The binder covers a surface of the bacterial endoribonuclease YoeB where an exposed strand edge runs beside helices bearing hydrophobic side chains, with charged residues around the rim. Every gain, loss or tie described here is a computed estimate, as is every structure, and none has been measured.

Target sequence: MAVLFPPRDDPARLIVLDEQVLADLTYWIRTEPRTAMRIVQLIEHASRDPLQGIGKPEPLKHRGADYWSRRITQEHRLVYLVRSDRVVFIQARYHY

Starting binder sequence: MERERERERYLYIVSGDEIRELRDLIYRLVEDDDEDDNEDAVAEVMKIVFFFLFRRIKGKFVEFFLRR

Here is the predicted structure of the unmutated complex.
Amino acid sequence: MAVLFPPRDDPARLIVLDEQVLADLTYWIRTEPRTAMRIVQLIEHASRDPLQGIGKPEPLKHRGADYWSRRITQEHRLVYLVRSDRVVFIQARYHY
Amino acid sequence: MERERERERYLYIVSGDEIRELRDLIYRLVEDDDEDDNEDAVAEVMKIVFFFLFRRIKGKFVEFFLRR
């Protein structure tokens, strides 16, 4: 009986947060906690399944290979880099 | 903005459990935004965020994955 409810994921990728993401989260926690919650939900989902899921994940082709974004709001994006061993979250405010 | 080859950045490795803990704390903050002691809830959440900063080994990662 294979693994079903622990996610079928391989060993989880490392979750890496750039200092900019912590600054952005601090901003949102203090100003719009609902947005902070969405960001953390997006981080959780993207760390498990970086290429699909909530927030309309899209590659950022102009930024380089393996850069992705998910929508926080119309004005804000979560930007992250997908590697085989980690997902690096780069920013969670504004869109680029 | 120009050639920031040598700029150090702090990167923080966190566990999935820590992300879920943060999510749950923020969820309580969002659910209780009508309470008068909202500042205490924000302070509790901020303590967790600062705990991530304190736990991390202050290392520099070369900014290789931001380049070009």

In the starting model, the binder's strand pairs with the target's through backbone hydrogen bonds to Ile15, Leu17 and Glu19. The binder's second helix lies along the target from Pro33 to Glu44, and its third meets the target's Leu22, Thr26 and Ile29. Each design mutates the reference, the best binder so far.

The first design changes leucine 11 to phenylalanine and arginine 68 to lysine, and predicted binding is essentially unchanged. On the binder's strand, Phe11 rests on the target's Val16 and Asp18 just as leucine does, so the ring finds no new partner. The terminal residue has little contact in either form. Neither mutation is kept.

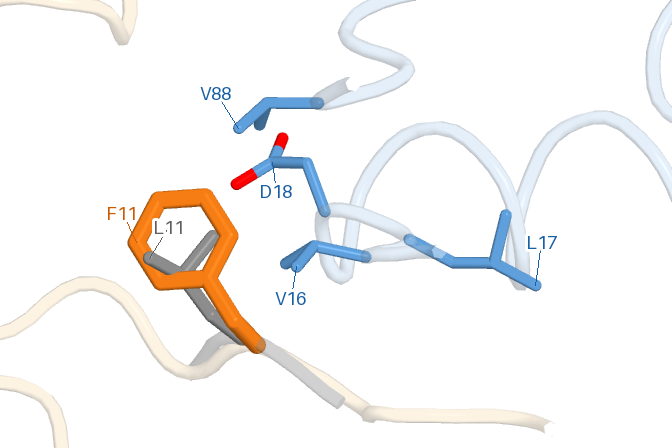
Leucine 11 to phenylalanine near the target's Val16 and Asp18, with the old side chain gray, the new one orange and target residues blue. Here and below, any dashes link polar atoms that lie close in one sampled model; the text follows the consensus of the predictions, so the two can differ.

With valine 49 to isoleucine and leucine 53 to arginine, both in the third helix, the modelled interaction gets stronger. Val49 only grazes the target, whereas the longer Ile49 reaches the target's Leu22. Arg53 gives up leucine's contact with that same residue and has no steady partner here. Elsewhere, the binder's Met46 gains the target's Arg30, and its Phe65 gains Val16 and the Arg86 backbone. Better filling at position 49 is a plausible cause, though the mutations are not separated. Both enter the reference.

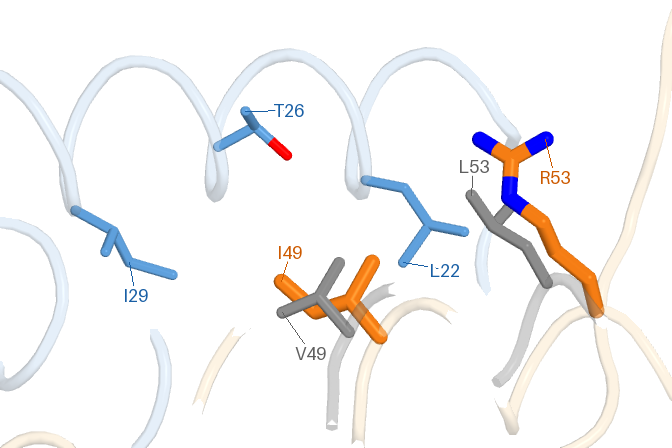
Valine 49 to isoleucine and leucine 53 to arginine, with the target's Leu22, Thr26 and Ile29.

Changing isoleucine 19 to tyrosine and leucine 29 to methionine reduces predicted binding. Both second-helix residues touch more of the target: Tyr19 adds Ile15 and Val40, including a hydrogen bond to the Val40 backbone, and Met29 adds Ile29. However, the binder's Leu22 loses the target's Val40, and its Met46 loses Ile29 and Arg30. The newcomers may displace existing packing, and the reference stands.

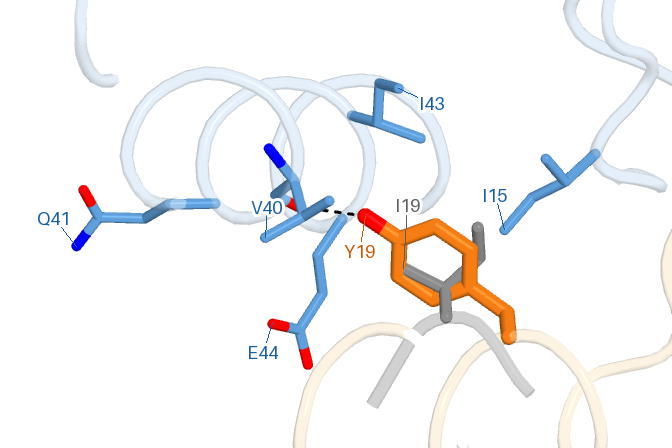
Isoleucine 19 to tyrosine among the target's Ile15, Val40, Ile43 and Glu44.

Tyrosine 12 to tryptophan, made alone, ranks lower in the prediction and is dropped. Trp12 retains the backbone bond to the target's Leu17 and the packing on its Leu22, but no longer lies against Glu19. The binder's nearby Phe52 also loses the target's Leu17, which suggests that the double ring is too bulky where strand and helix meet.

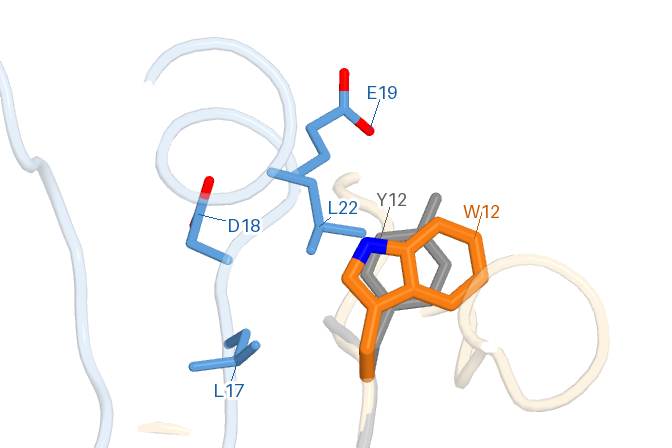
Tyrosine 12 to tryptophan beside the target's Leu17, Glu19 and Leu22.

For isoleucine 19 to phenylalanine with valine 45 to isoleucine, predicted affinity stays about level. Phe19 adds the target's Ile15 and Val40, but the binder's Val14 and Leu22 lose those very partners, so the ring seems to trade contacts with its neighbors. Ile45 sits on the target's Ile29 as valine does. The pair is not adopted.

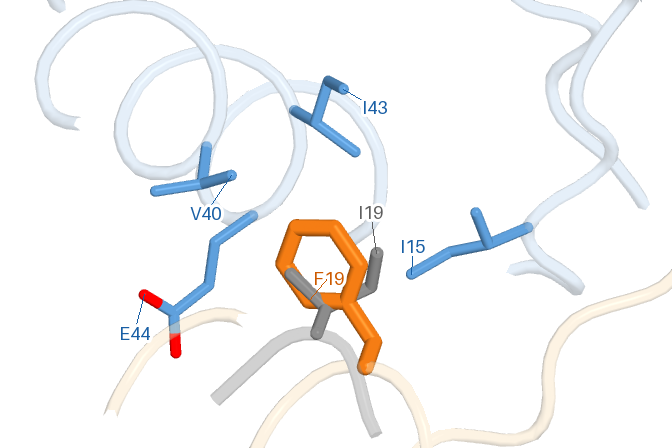
Isoleucine 19 to phenylalanine with the target's Ile15, Val40, Ile43 and Glu44.

The next design combines leucine 11 to tyrosine, tyrosine 12 to leucine, isoleucine 19 to valine and leucine 22 to phenylalanine, and roughly ties in the prediction. Tyr11 keeps the target's Val16 but loses Asp18, while Leu12 exchanges packing on Glu19 for Leu17. Val19 touches the target's Ile15 in place of Ile43, and Phe22 stays on Val40. These positions appear to tolerate some hydrophobic substitution, although gains and losses could be cancelling. The reference remains.

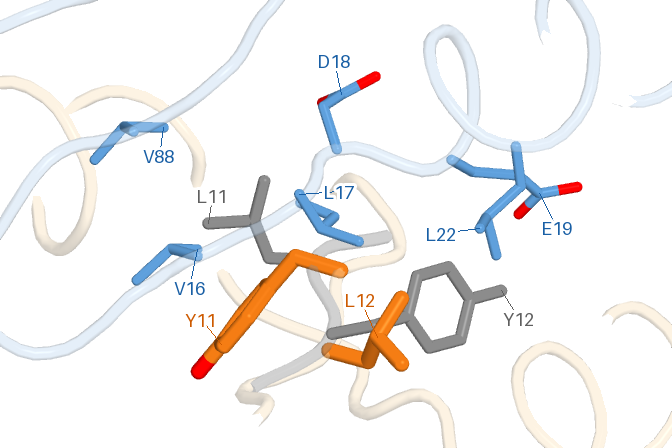
Tyrosine 12 to leucine and leucine 11 to tyrosine along the target's Val16, Leu17, Asp18, Glu19 and Leu22.

When valine 30 goes to glutamate and leucine 66 to tryptophan, predicted affinity decreases. Glu30 keeps the target's Pro33 and Arg34 and hydrogen bonds to the Arg34 backbone, but forms no salt bridge. In the last helix, Trp66 reaches the target's Tyr94 and loses the bond to Arg83, while the binder's Phe65 lets go of Val16 and Arg86. Either an unpaired charge or a displaced helix could be responsible, and both mutations are discarded.

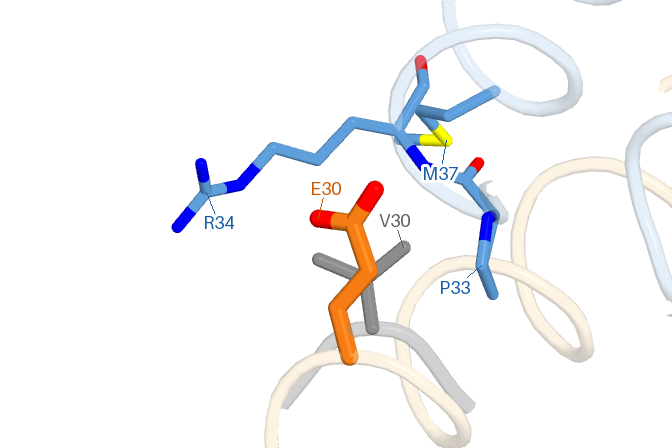
Valine 30 to glutamate near the target's Pro33, Arg34 and Met37.

Tyrosine 10 to lysine, in the loop leading into the strand, comes out ahead in the prediction. The backbone bond to the target's Glu19 survives, and the ring's packing on it goes. A positive side chain may suit this acidic stretch, though no salt bridge appears. An unfavorable approach between the binder's Arg68 and the target's Arg86 also disappears, but it does so in the previous design too, so the contacts leave the gain largely unexplained. Lys10 is carried forward.

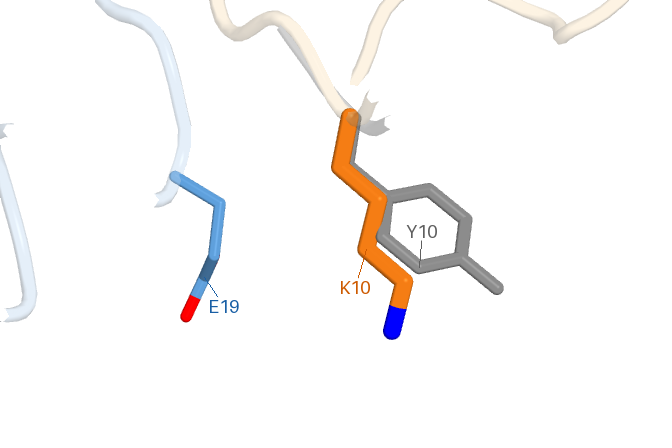
Tyrosine 10 to lysine next to the target's Glu19.

Mutating isoleucine 19 to alanine and phenylalanine 52 to asparagine makes the modelled interaction much weaker. Ala19 is too short to maintain packing on the target's Ile43 and Glu44. The small, polar Asn52 abandons the target's Leu17 and Leu22, which the ring covers. Hydrophobic contact is lost at separate sites, and their shares of the damage are unknown. The reference keeps both original residues.

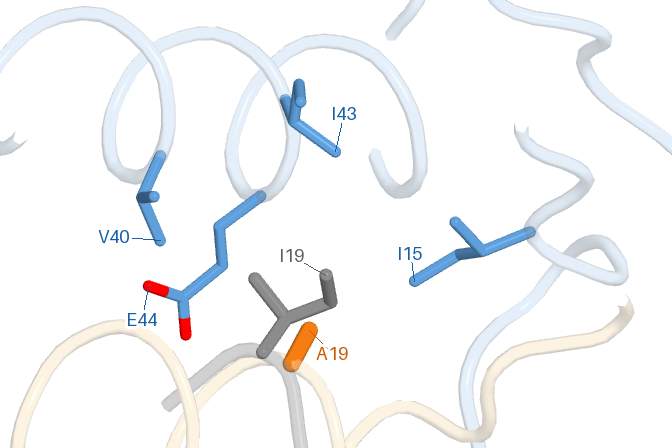
Isoleucine 19 to alanine facing the target's Ile15, Val40, Ile43 and Glu44.

Valine 30 to isoleucine with methionine 46 to phenylalanine leaves predicted binding about where it is. Ile30 extends to the target's Met37, and Phe46 covers the same Thr26, Ile29 and Arg30 as methionine. Both sites seem to accept a larger hydrophobic group without rewarding it, and neither mutation is retained.

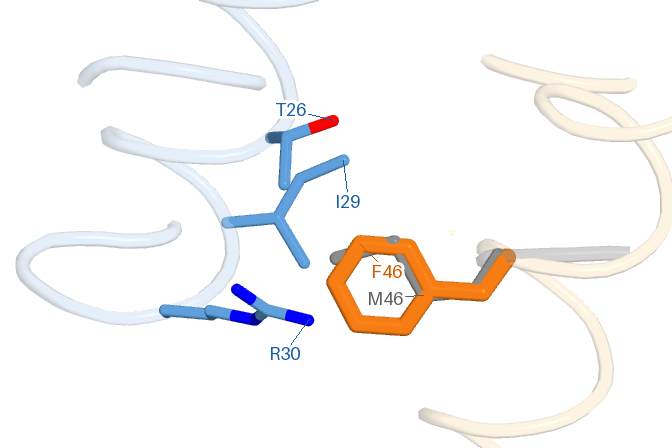
Methionine 46 to phenylalanine over the target's Thr26, Ile29 and Arg30.

Arginine 9 to lysine makes no clear difference to predicted affinity. The arginine forms a salt bridge with the target's Asp18, whereas lysine has no lasting contact. This loop-borne bridge probably contributes little as long as a positive charge stays nearby. Arg9 remains.

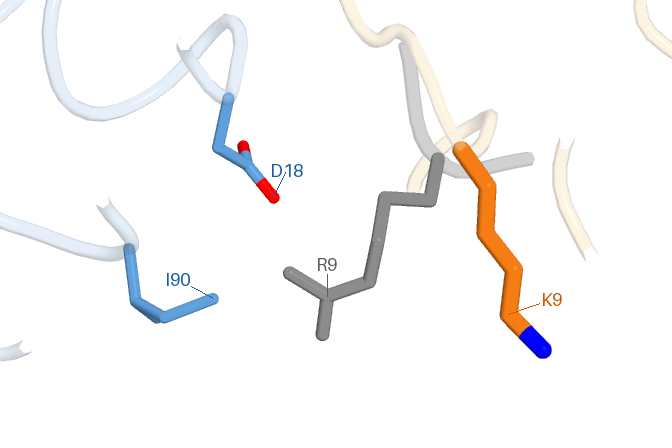
Arginine 9 to lysine with the target's Asp18 and Ile90.

A design carrying isoleucine 26 to leucine, tyrosine 27 to serine, leucine 29 to tyrosine and arginine 56 to proline comes out behind in the prediction. Leu26 shifts from the target's Ile29 toward Val40, Ser27 scarcely reaches the Met37 that tyrosine packs against, and Tyr29 stays on Pro33. Position 56 has no steady contact either way, though proline could constrain its loop. Thinner cover of the target's helix is one possible cause, and the whole set is left behind.

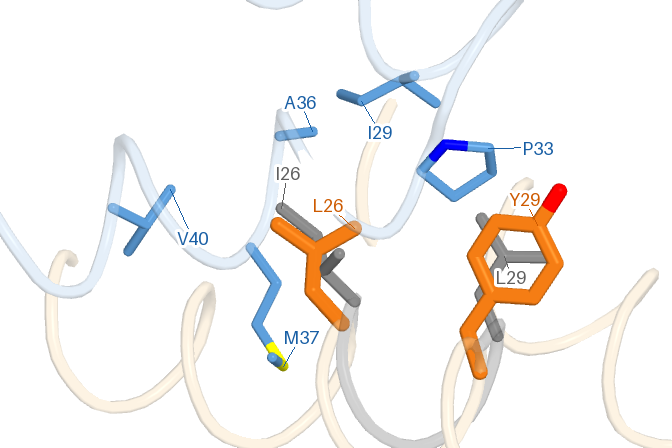
Isoleucine 26 to leucine and leucine 29 to tyrosine against the target's Ile29, Pro33, Ala36, Met37 and Val40.

With isoleucine 13 to leucine and valine 14 to isoleucine, predicted binding is improved. Ile13 only brushes the target, while Leu13 packs on its Leu14. Ile14 preserves the backbone bond to the target's Ile15 and the packing on Leu17, and side-chain contact with Ile15 passes to the binder's Ile19. The binder's Ile49 and Ile57 also gain the target's Ile29 and Val16, respectively. The paired strands seem to fit more closely, and both mutations join the reference.

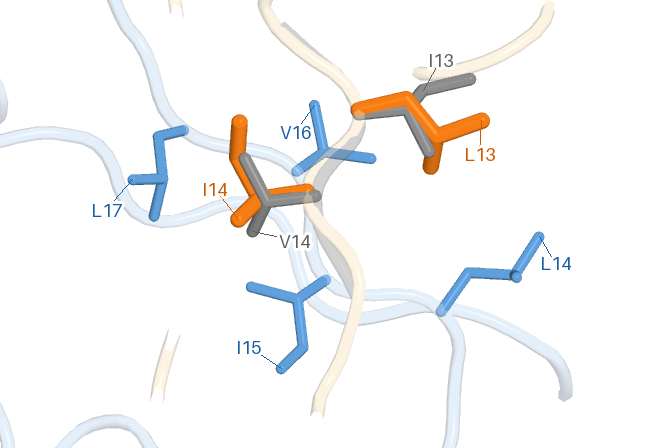
Valine 14 to isoleucine and isoleucine 13 to leucine along the target's Leu14, Ile15, Val16 and Leu17.

After lysine 10 to glutamine and leucine 22 to glycine, predicted affinity decreases sharply. Gln10 keeps the backbone bond and the packing that lysine now shows on the target's Glu19, but lacks the charge. Gly22 loses the target's Val40, and the binder's adjacent Arg23 loses its packing on Glu44. Glycine both leaves a gap and tends to destabilize helices, making it the likelier cause, although it is not tested alone. Neither is kept.

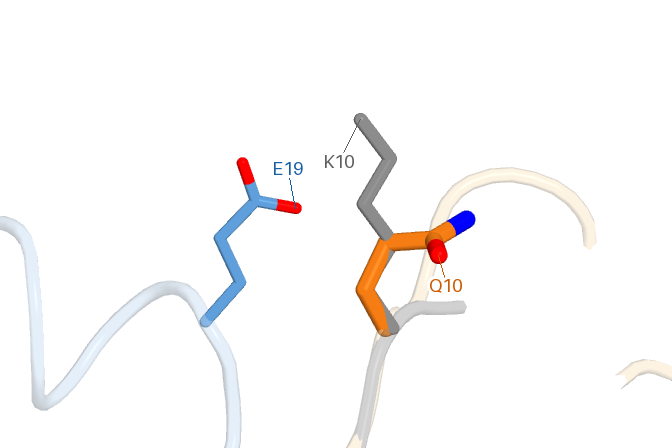
Lysine 10 to glutamine beside the target's Glu19.

Glycine 16 to alanine, isoleucine 19 to methionine, phenylalanine 65 to valine and arginine 67 to tyrosine together increase predicted affinity. Met19 gives up the target's Glu44 and settles on Ile15, Val40 and Ile43, an all-hydrophobic set suited to its flexible chain. Ala16 has no steady contact but may stabilize the start of its helix. Val65 retains the target's Val16 and the bond to Arg86, while Tyr67 loses the backbone bonds to Arg83 and Arg86. Removing a positive charge near those arginines may help. No mutation can take sole credit, and all are carried forward.

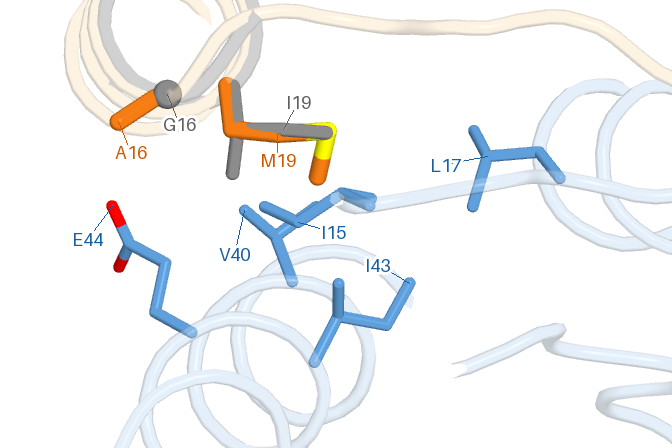
Isoleucine 19 to methionine and glycine 16 to alanine near the target's Ile15, Val40, Ile43 and Glu44.

Valine 30 to isoleucine, this time with arginine 68 to aspartate, leaves the modelled interaction much the same. Ile30 again adds the target's Met37 without evident benefit. Asp68, like arginine, only skims the target's Arg83 and Arg86, so the reversed charge finds no firm partner. The reference stays.

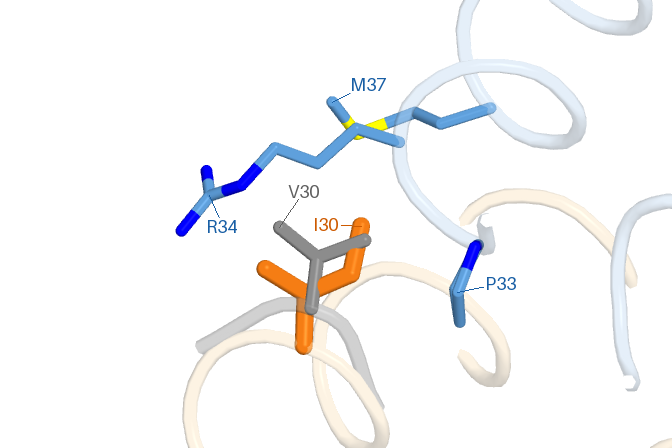
Valine 30 to isoleucine with the target's Pro33, Arg34 and Met37.

The best design overall is therefore the one that introduces Met19. It ranks far higher than the start in the prediction, and its interface is modelled with confidence. It differs from the start by Lys10, Leu13, Ile14, Ala16, Met19, Ile49, Arg53, Val65 and Tyr67. In this model the binder's Arg53 does have partners, forming a salt bridge with the target's Glu19 and packing on its Leu22.

Final binder sequence: MERERERERKLYLISADEMRELRDLIYRLVEDDDEDDNEDAVAEVMKIIFFFRFRRIKGKFVEFVLYR

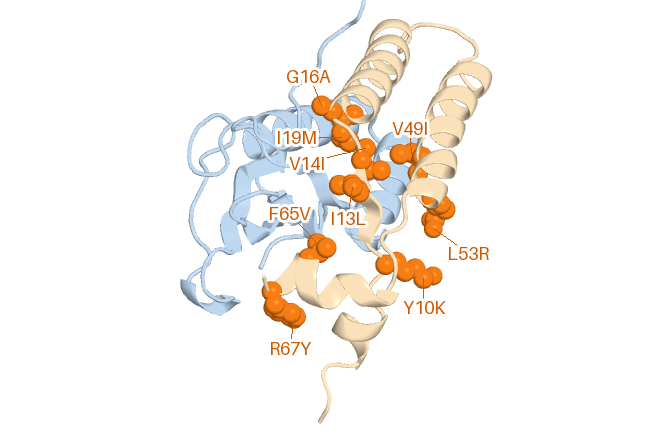
The final complex, with the target pale blue, the binder pale orange and side chains that differ from the start as orange spheres.

For this target, the predictions favor a strand whose backbone pairs through binder positions 10, 12 and 14 with the target's Glu19, Leu17 and Ile15. The preferred side chains are lysine at 10, tyrosine at 12 and aliphatic groups at 13 and 14. In the second helix, they favor a substantial hydrophobic residue such as methionine at 19, facing the target's Ile15, Val40 and Ile43, with Leu22, Ile26 and Tyr27 covering the target's Val40, Ala36 and Met37. From the third helix, Met46, Ile49 and Phe52 supply hydrophobic cover for the target's Leu17, Leu22, Leu25 and Ile29.

The predictions argue against tryptophan at binder position 12 and, on evidence from combined mutations, against very small or polar residues at 19, 22, 27 and 52. Extra bulk at 11, 30, 45 and 46 and substitutions at 68 show no clear benefit. What they favor most consistently is filling the hydrophobic surface while leaving neighboring contacts and the strand pairing in place.